# Tuning an antibody against an AMED_5909 family protein

The target was an AMED_5909 family protein from Pseudonocardiaceae, possibly a single domain of it: MDERRPAAVWQDVQACQTLMQVHEALARLRPPKGADAARWVTYRRRSAAAYEQIADIDRGHHHEALYWAQRERTQANEIARHGVPKPGGSGAGQS

The starting binder was an antibody Fv: VH: EVKLLESGPGLVQPSQTLSLTCTVSGFSLTGYLVSWVRQPPGKGLEWIAAIFFDGDKYYNSALKSRLSINRDTSKSQVFLKMNSLQTEDTAIYFCTRLDPPDDTDYWGPGTMVTVSS VL: DIQMTQSPPSLSASLGDKVTITCQASQDIFGFLAWYQQKPGKAPRQLIRYADELTLGTPSRFSGSGSGRDFSFSISNVASEDIASYYCLQEAFPPTFGAGTKLEIK

The two are predicted to dock like this:
Amino acid sequence: MDERRPAAVWQDVQACQTLMQVHEALARLRPPKGADAARWVTYRRRSAAAYEQIADIDRGHHHEALYWAQRERTQANEIARHGVPKPGGSGAGQS
Amino acid sequence: EVKLLESGPGLVQPSQTLSLTCTVSGFSLTGYLVSWVRQPPGKGLEWIAAIFFDGDKYYNSALKSRLSINRDTSKSQVFLKMNSLQTEDTAIYFCTRLDPPDDTDYWGPGTMVTVSS
Amino acid sequence: DIQMTQSPPSLSASLGDKVTITCQASQDIFGFLAWYQQKPGKAPRQLIRYADELTLGTPSRFSGSGSGRDFSFSISNVASEDIASYYCLQEAFPPTFGAGTKLEIK
Repeated sequence: MDERRPAAVWQDVQACQTLMQVHEALARLRPPKGADAARWVTYRRRSAAAYEQIADIDRGHHHEALYWAQRERTQANEIARHGVPKPGGSGAGQS
Repeated sequence: EVKLLESGPGLVQPSQTLSLTCTVSGFSLTGYLVSWVRQPPGKGLEWIAAIFFDGDKYYNSALKSRLSINRDTSKSQVFLKMNSLQTEDTAIYFCTRLDPPDDTDYWGPGTMVTVSS
Repeated sequence: DIQMTQSPPSLSASLGDKVTITCQASQDIFGFLAWYQQKPGKAPRQLIRYADELTLGTPSRFSGSGSGRDFSFSISNVASEDIASYYCLQEAFPPTFGAGTKLEIK
């Protein structure tokens, strides 16, 4: 195991130069199933900021990046208002 | 409540231009992406165009040379034009908010377009 | 553009069965995949987004999985109301649908 495993995985997102790299980095950072609303809201808002940033770096994908940013912000606001949707009476383990 | 409703000519002849209108209610066009999706009879779904909340436009690459999407945000309308119609363009045409910033997607009921001489 | 290969084109199942449909993308789509149900004569309806997140009102017997290029959709305990065609959609631009899978119940 390489002890260089970074604690700053969000730093990898800031170093991205293309929309595709942002997609890949955010997929690795996605919260596990069952994460609470606060963690999902944080993830979604940081993802939106990443897409907003890449929109000005990867200019060939400017409008697509802004679309993804809006999509993430809207999802974050929905979770903040209504919580994380829970299929089929799961209710388990959250505090 | 969110609604989308397509309107169009029904029957058109080959080589003519298709003009479709999607009238939306319950949301602002400046806040959401609206897409057009078509489905030939008995066949699968094909995404064909979208207009973004900021007015930028995307088209299916195979159809791009024949397509134009526009909107009038004050009338809550999205317009699709397709030039040089062929019989293969016969399909049900849906307008939709495919993007799930909400908990669900929204589709119009679709409008049938038949291209036949 | 990204091609989506969906299998099988049709399925026949008994009530209570588990069925599985697959989609493969021609390139990495990072989990940006949705699954749609379309009943005869109706507009499609999204059941699953982000590969594995059920939309509001989707019964828990529906599930999705996958990442990268390979995705699966399953219905456990198939019911008569599940008679429909099912489509995957990759959500990078331009979006592309899979060819669809028709589910019939015996």

The site was largely helical. The heavy chain lay along target residues H63 to T74, while the light chain reached M20, H23, E24, R30 and R44. The chains met around Y67, W68 and R71.

Antibody residues carry H: (heavy) or L: (light) and are numbered sequentially along each chain; unprefixed residues belong to the target. Each candidate was compared with the parent, the best design up to that point. All structures and outcomes here are computed predictions, untested by experiment.

## 1. H:L33Y/L:F30H

H:L33Y/L:F30H was predicted to be very harmful. In the parent, H:L33 in CDR-H1 rested against Y67, and L:F30 in CDR-L1 covered M20, H23 and E24. The candidate could not be placed reliably on the target. Tyrosine may have crowded Y67, or histidine may have been too polar for its patch.

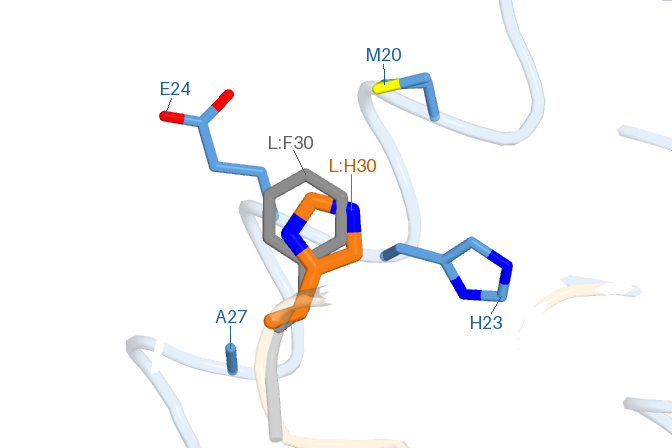
L:F30H near M20, H23, E24 and A27, laid onto the parent's pose, with the old side chain gray, the new one orange and target residues blue. Throughout, dashed lines are the polar contacts of just the one model drawn; the discussion ignores those that don't recur across predictions.

## 2. H:P101V/L:Y50V

H:P101V/L:Y50V ranked far lower. H:P101 in CDR-H3 had touched T74, while L:Y50 in CDR-L2 had lain against R30 and R71, hydrogen bonding to the latter. Valine offers neither proline's backbone restraint nor tyrosine's reach. With no trustworthy pose, the blame could not be divided.

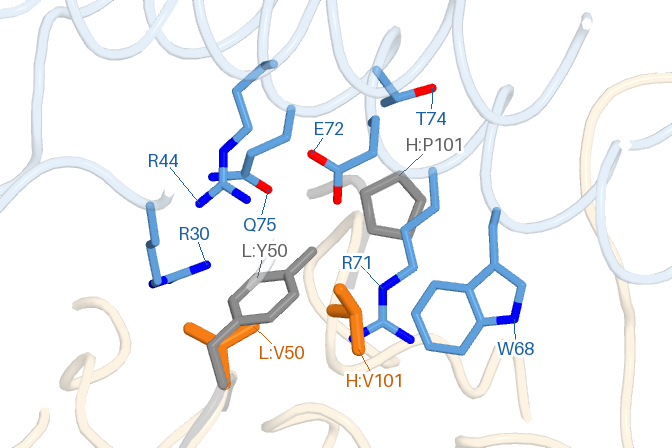
H:P101V and L:Y50V, laid onto the parent's pose, near R30, R71 and T74.

## 3. H:D99M

H:D99M alone was predicted to weaken binding severely. The CDR-H3 aspartate had sat against Y67, and its replacement left the binding pose uncertain. Methionine generally suits an aromatic neighbour, so the contacts offered no clear explanation.

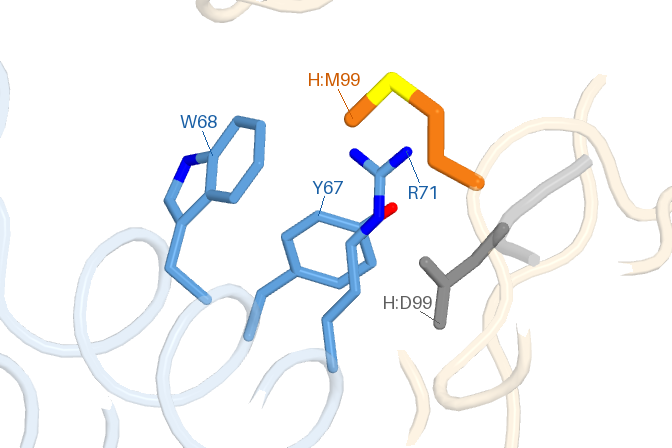
H:D99M beside Y67, W68 and R71.

## 4. H:Y58R/H:D103N

H:Y58R/H:D103N was predicted to boost binding and became the parent. In CDR-H2, H:Y58 had only grazed E64, whereas arginine formed a salt bridge with it. H:N103 in CDR-H3 brushed Q75 and P85, little more than the aspartate had done.

Elsewhere, L:T58 gained a backbone hydrogen bond with G88, and L:F93 lost one with E64. The salt bridge was a plausible source of the gain, though neither mutation was tried alone.

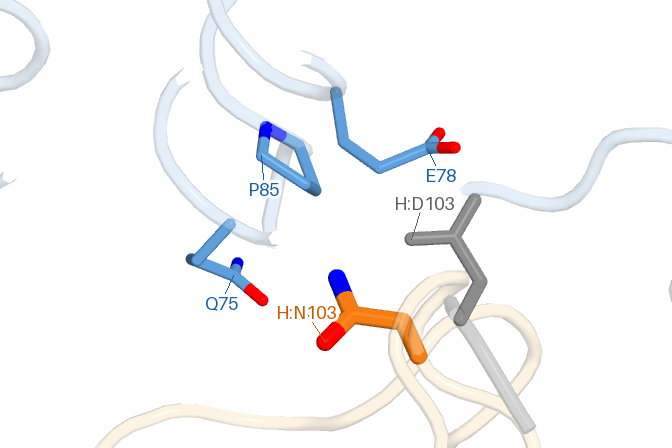
H:D103N near Q75, E78 and P85.

## 5. L:A92L

L:A92L ranked higher and was carried forward. The small CDR-L3 alanine had scarcely reached W68; leucine settled against H23, and neighbouring L:F93 gained contact with W68. A close approach between the positive charges of L:R49 and R71 also disappeared. The larger nonpolar side chain probably filled space that alanine had left open.

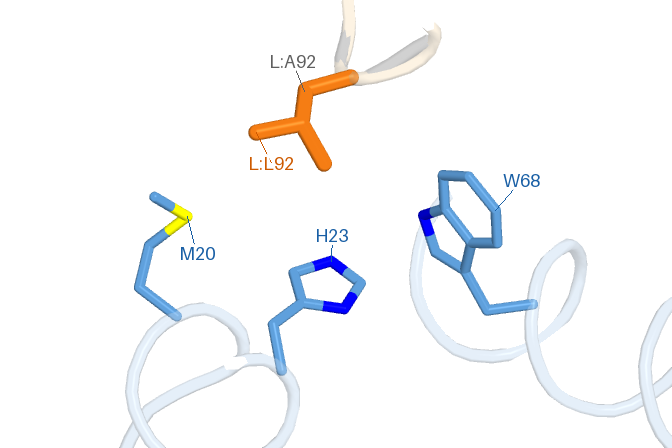
L:A92L among M20, H23 and W68.

## 6. H:D54R/L:L54F

H:D54R/L:L54F was predicted to be harmless but no help, so the parent stayed. In CDR-H2, arginine gave up the aspartate's hydrogen bond and packing with H63 and leaned on L66, which H:F53 stopped touching. In CDR-L2, phenylalanine met P87 just as leucine had. Both positions seemed tolerant, unless opposing effects cancelled.

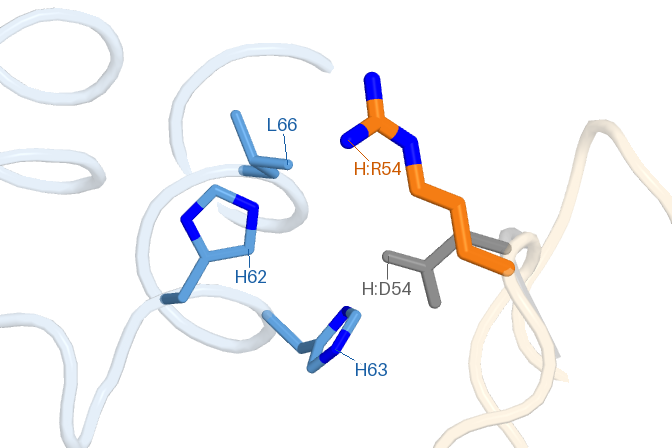
H:D54R near H62, H63 and L66.

## 7. H:D99M/L:F32N

H:D99M/L:F32N was predicted to strengthen binding and became the parent. H:D99 had touched Y67 and R71; methionine stayed against Y67 and added a backbone hydrogen bond to it. Nearby, H:P101 gained packing with Q70 and R71. In CDR-L1, the smaller L:N32 kept phenylalanine's contact with W68 but released H23. L:R49 again lay near R71.

H:D99M had fared very badly in candidate 3, so its effect apparently depended on context. L:F32N, the mutations inherited since then, or both may have accommodated it.

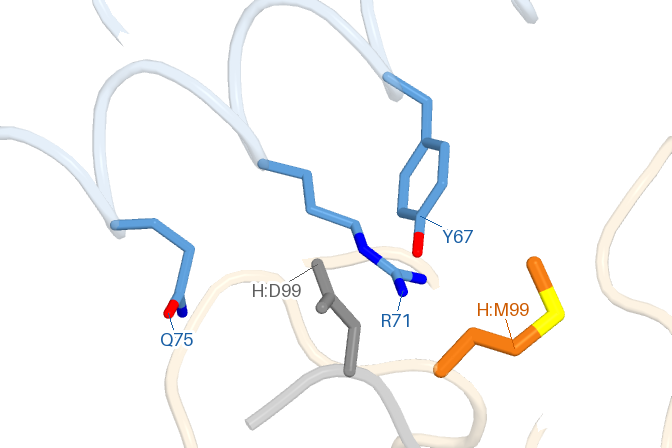
H:D99M near Y67, R71 and Q75.

## 8. H:D56R/L:F30Y

H:D56R/L:F30Y ranked level with the parent and was not kept. Residue H:56 in CDR-H2 lay against H63 with either charge, and tyrosine at L:30 covered M20, H23 and E24 as phenylalanine had. Neither the reversed charge nor the added hydroxyl found a new partner.

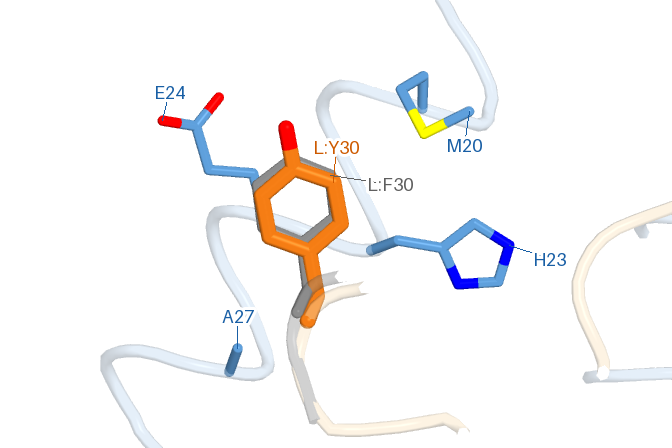
L:F30Y against M20, H23, E24 and A27.

## 9. H:P101T/L:F93H

H:P101T/L:F93H was predicted to diminish binding. Proline had fitted against Q70, R71 and T74, with a backbone hydrogen bond to Q75; threonine retained only T74. H:M99 picked up Q70 and R71 but lost its hydrogen bond to Y67.

In CDR-L3, histidine preserved L:F93's contacts with E64 and Y67. That made a loosened CDR-H3 the likelier cause, although histidine's polarity could also have mattered.

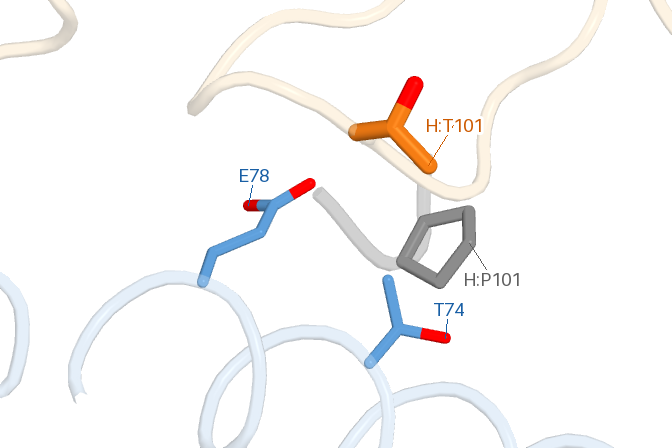
H:P101T near T74 and E78, with the parent laid onto the new pose.

## 10. L:Y50S/L:E91V

L:Y50S/L:E91V ranked far below the parent. L:Y50 had spanned R30, W68 and R71 and hydrogen bonded to R71 and E72; serine merely skimmed R30. In CDR-L3, valine kept L:E91's contact with W68 but could not form its salt bridge with R71. H:P101 also lost R71. Stripping that arginine of its partners, especially the countercharge, probably accounted for the drop.

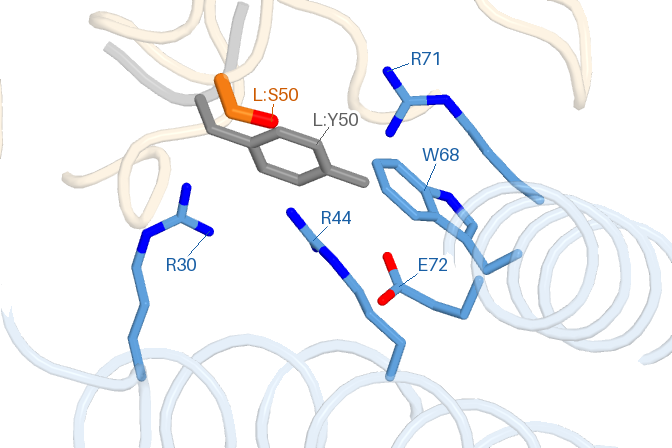
L:Y50S near R30, R44, W68, R71 and E72.

## 11. L:Y50Q

L:Y50Q was predicted to leave binding about unchanged, and the parent was retained. Glutamine made only glancing contact with R30, W68 and R71, without tyrosine's hydrogen bonds. Those interactions evidently mattered less than they appeared to. This pointed toward L:E91V as the trouble in candidate 10, though serine might simply be a poorer substitute than glutamine.

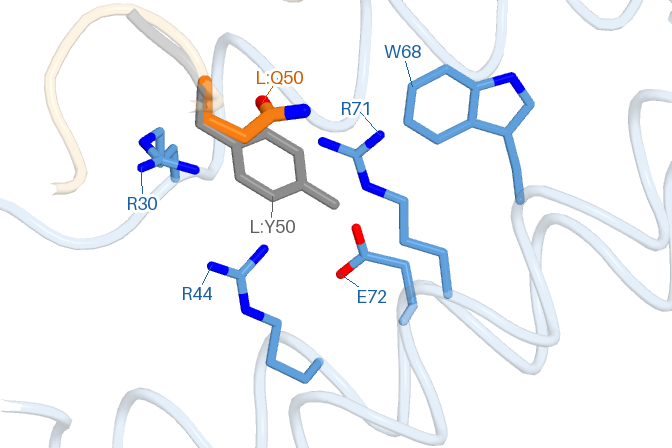
L:Y50Q near R30, R44, W68, R71 and E72.

## 12. L:R49K/L:Y50L

L:R49K/L:Y50L was predicted to be harmful. At framework position L:49, lysine traded arginine's like-charge approach to R71 for a hydrogen bond with Q75. Leucine lost L:Y50's hydrogen bonds and only brushed R30, R44 and R71. L:D52 gained a salt bridge with R30, while L:L54 left P87.

Since glutamine had been tolerated, losing tyrosine's contacts was not a sufficient explanation. Nonpolar leucine may have suited these charged surroundings poorly, or lysine may have carried its own cost.

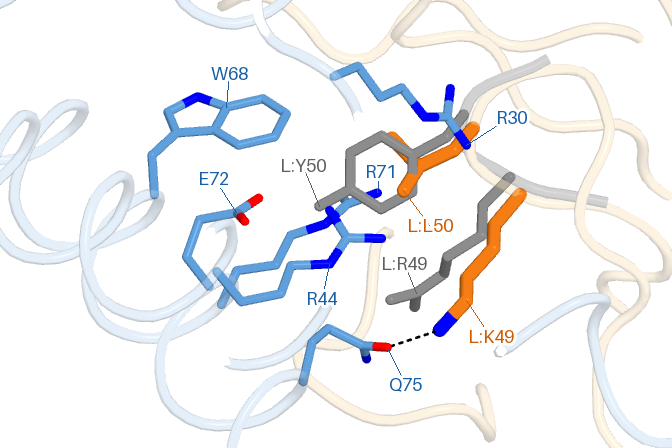
L:R49K and L:Y50L near R30, R44, R71 and Q75.

## 13. L:F93M

L:F93M ranked about the same as the parent and was set aside. Methionine held on to E64 but lost phenylalanine's contact with Y67. H:F53 gained contact with Y67, and the light chain touched more of the target's tail, at P87 and G91, perhaps compensating. An aromatic ring did not appear essential here.

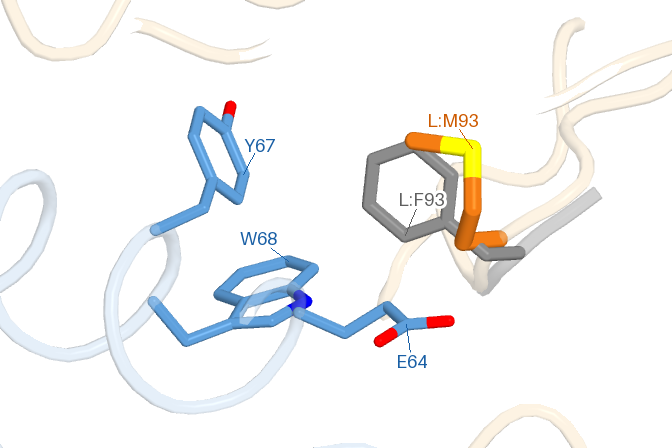
L:F93M beside E64, Y67 and W68.

## 14. L:F30I

L:F30I was predicted to be harmless, with no gain to carry forward. Isoleucine covered M20, H23 and E24 like the phenylalanine, suggesting that nonpolar bulk was enough. L:D28 came near the similarly charged E24, and L:Y50 lost its hold on W68 and R71, without a clear net penalty.

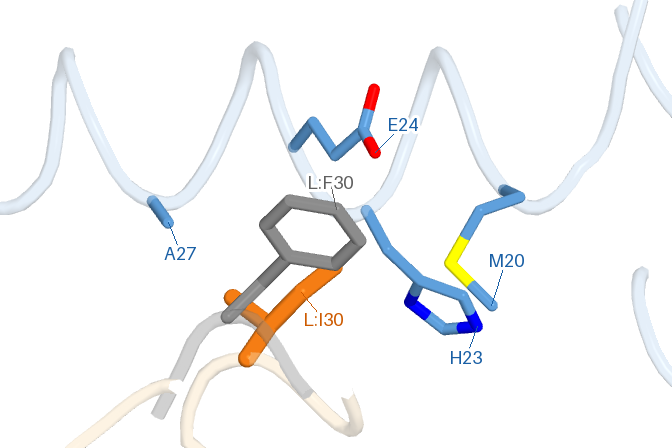
L:F30I against M20, H23, E24 and A27.

## 15. H:M99Q/H:N103D

H:M99Q/H:N103D was predicted to weaken binding. Glutamine abandoned methionine's packing and backbone hydrogen bond with Y67, instead touching R71 and hydrogen bonding to Q70. The restored aspartate had no persistent target contact, where asparagine had skimmed Q75, E78 and P85.

H:P101 also lost its packing with Q70, R71 and T74. Either glutamine's new position or repulsion between aspartate and E78 could have unsettled the loop.

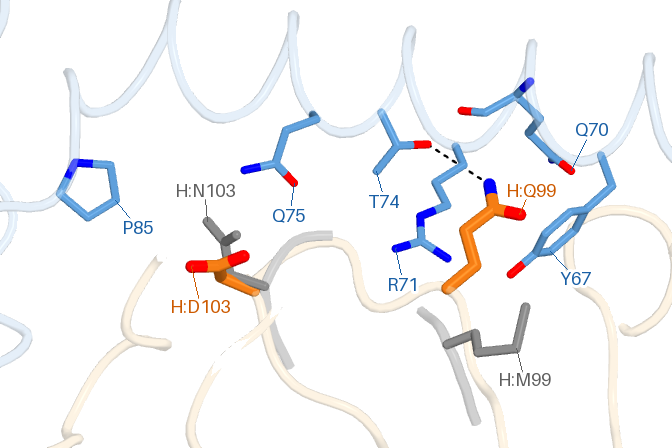
H:M99Q and H:N103D near Y67, Q70, R71, Q75 and P85, with the parent laid onto the new pose.

## What the target wants

The best design was candidate 7, carrying H:Y58R/H:D99M/H:D103N/L:F32N/L:A92L. It ranked far higher than the start and had a confidently predicted interface.

Its sequence was: VH: EVKLLESGPGLVQPSQTLSLTCTVSGFSLTGYLVSWVRQPPGKGLEWIAAIFFDGDKRYNSALKSRLSINRDTSKSQVFLKMNSLQTEDTAIYFCTRLMPPDNTDYWGPGTMVTVSS VL: DIQMTQSPPSLSASLGDKVTITCQASQDIFGNLAWYQQKPGKAPRQLIRYADELTLGTPSRFSGSGSGRDFSFSISNVASEDIASYYCLQELFPPTFGAGTKLEIK

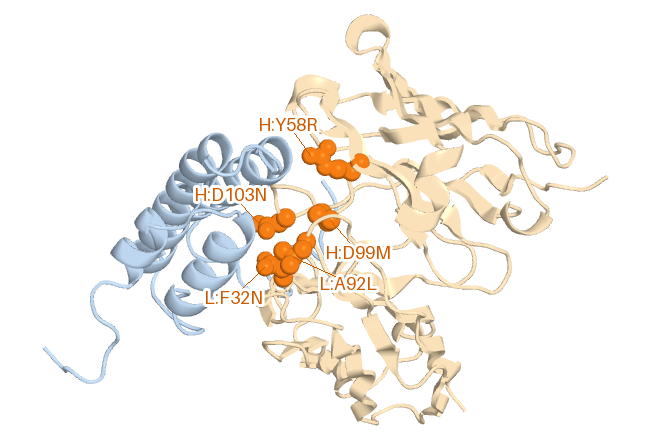
The final complex, with the target pale blue, the binder pale orange and side chains that differ from the start as orange spheres.

The predictions favored a close fit along the helix carrying Y67 and R71. That meant proline at H:101 against Q70, R71 and T74, with leucine at H:33 and methionine at H:99 against Y67. The methionine was favored only alongside L:N32 and the earlier gains.

They also favored matched charges: glutamate at L:91 for R71, and arginine at H:58 for E64, introduced together with neutral H:N103. L:E53 paired with R30 and R44 but was never varied. The M20 and H23 patch suited nonpolar bulk, with leucine at L:92 the one improvement traced to a single mutation, and phenylalanine, tyrosine or isoleucine at L:30.

L:50 accepted tyrosine or glutamine, and L:93 phenylalanine or methionine, while charge reversals at H:54 and H:56 brought no gain. The predictions argued against replacing H:P101, removing the charge of L:E91, or putting serine, valine or leucine at L:50, though each warning came from paired mutations.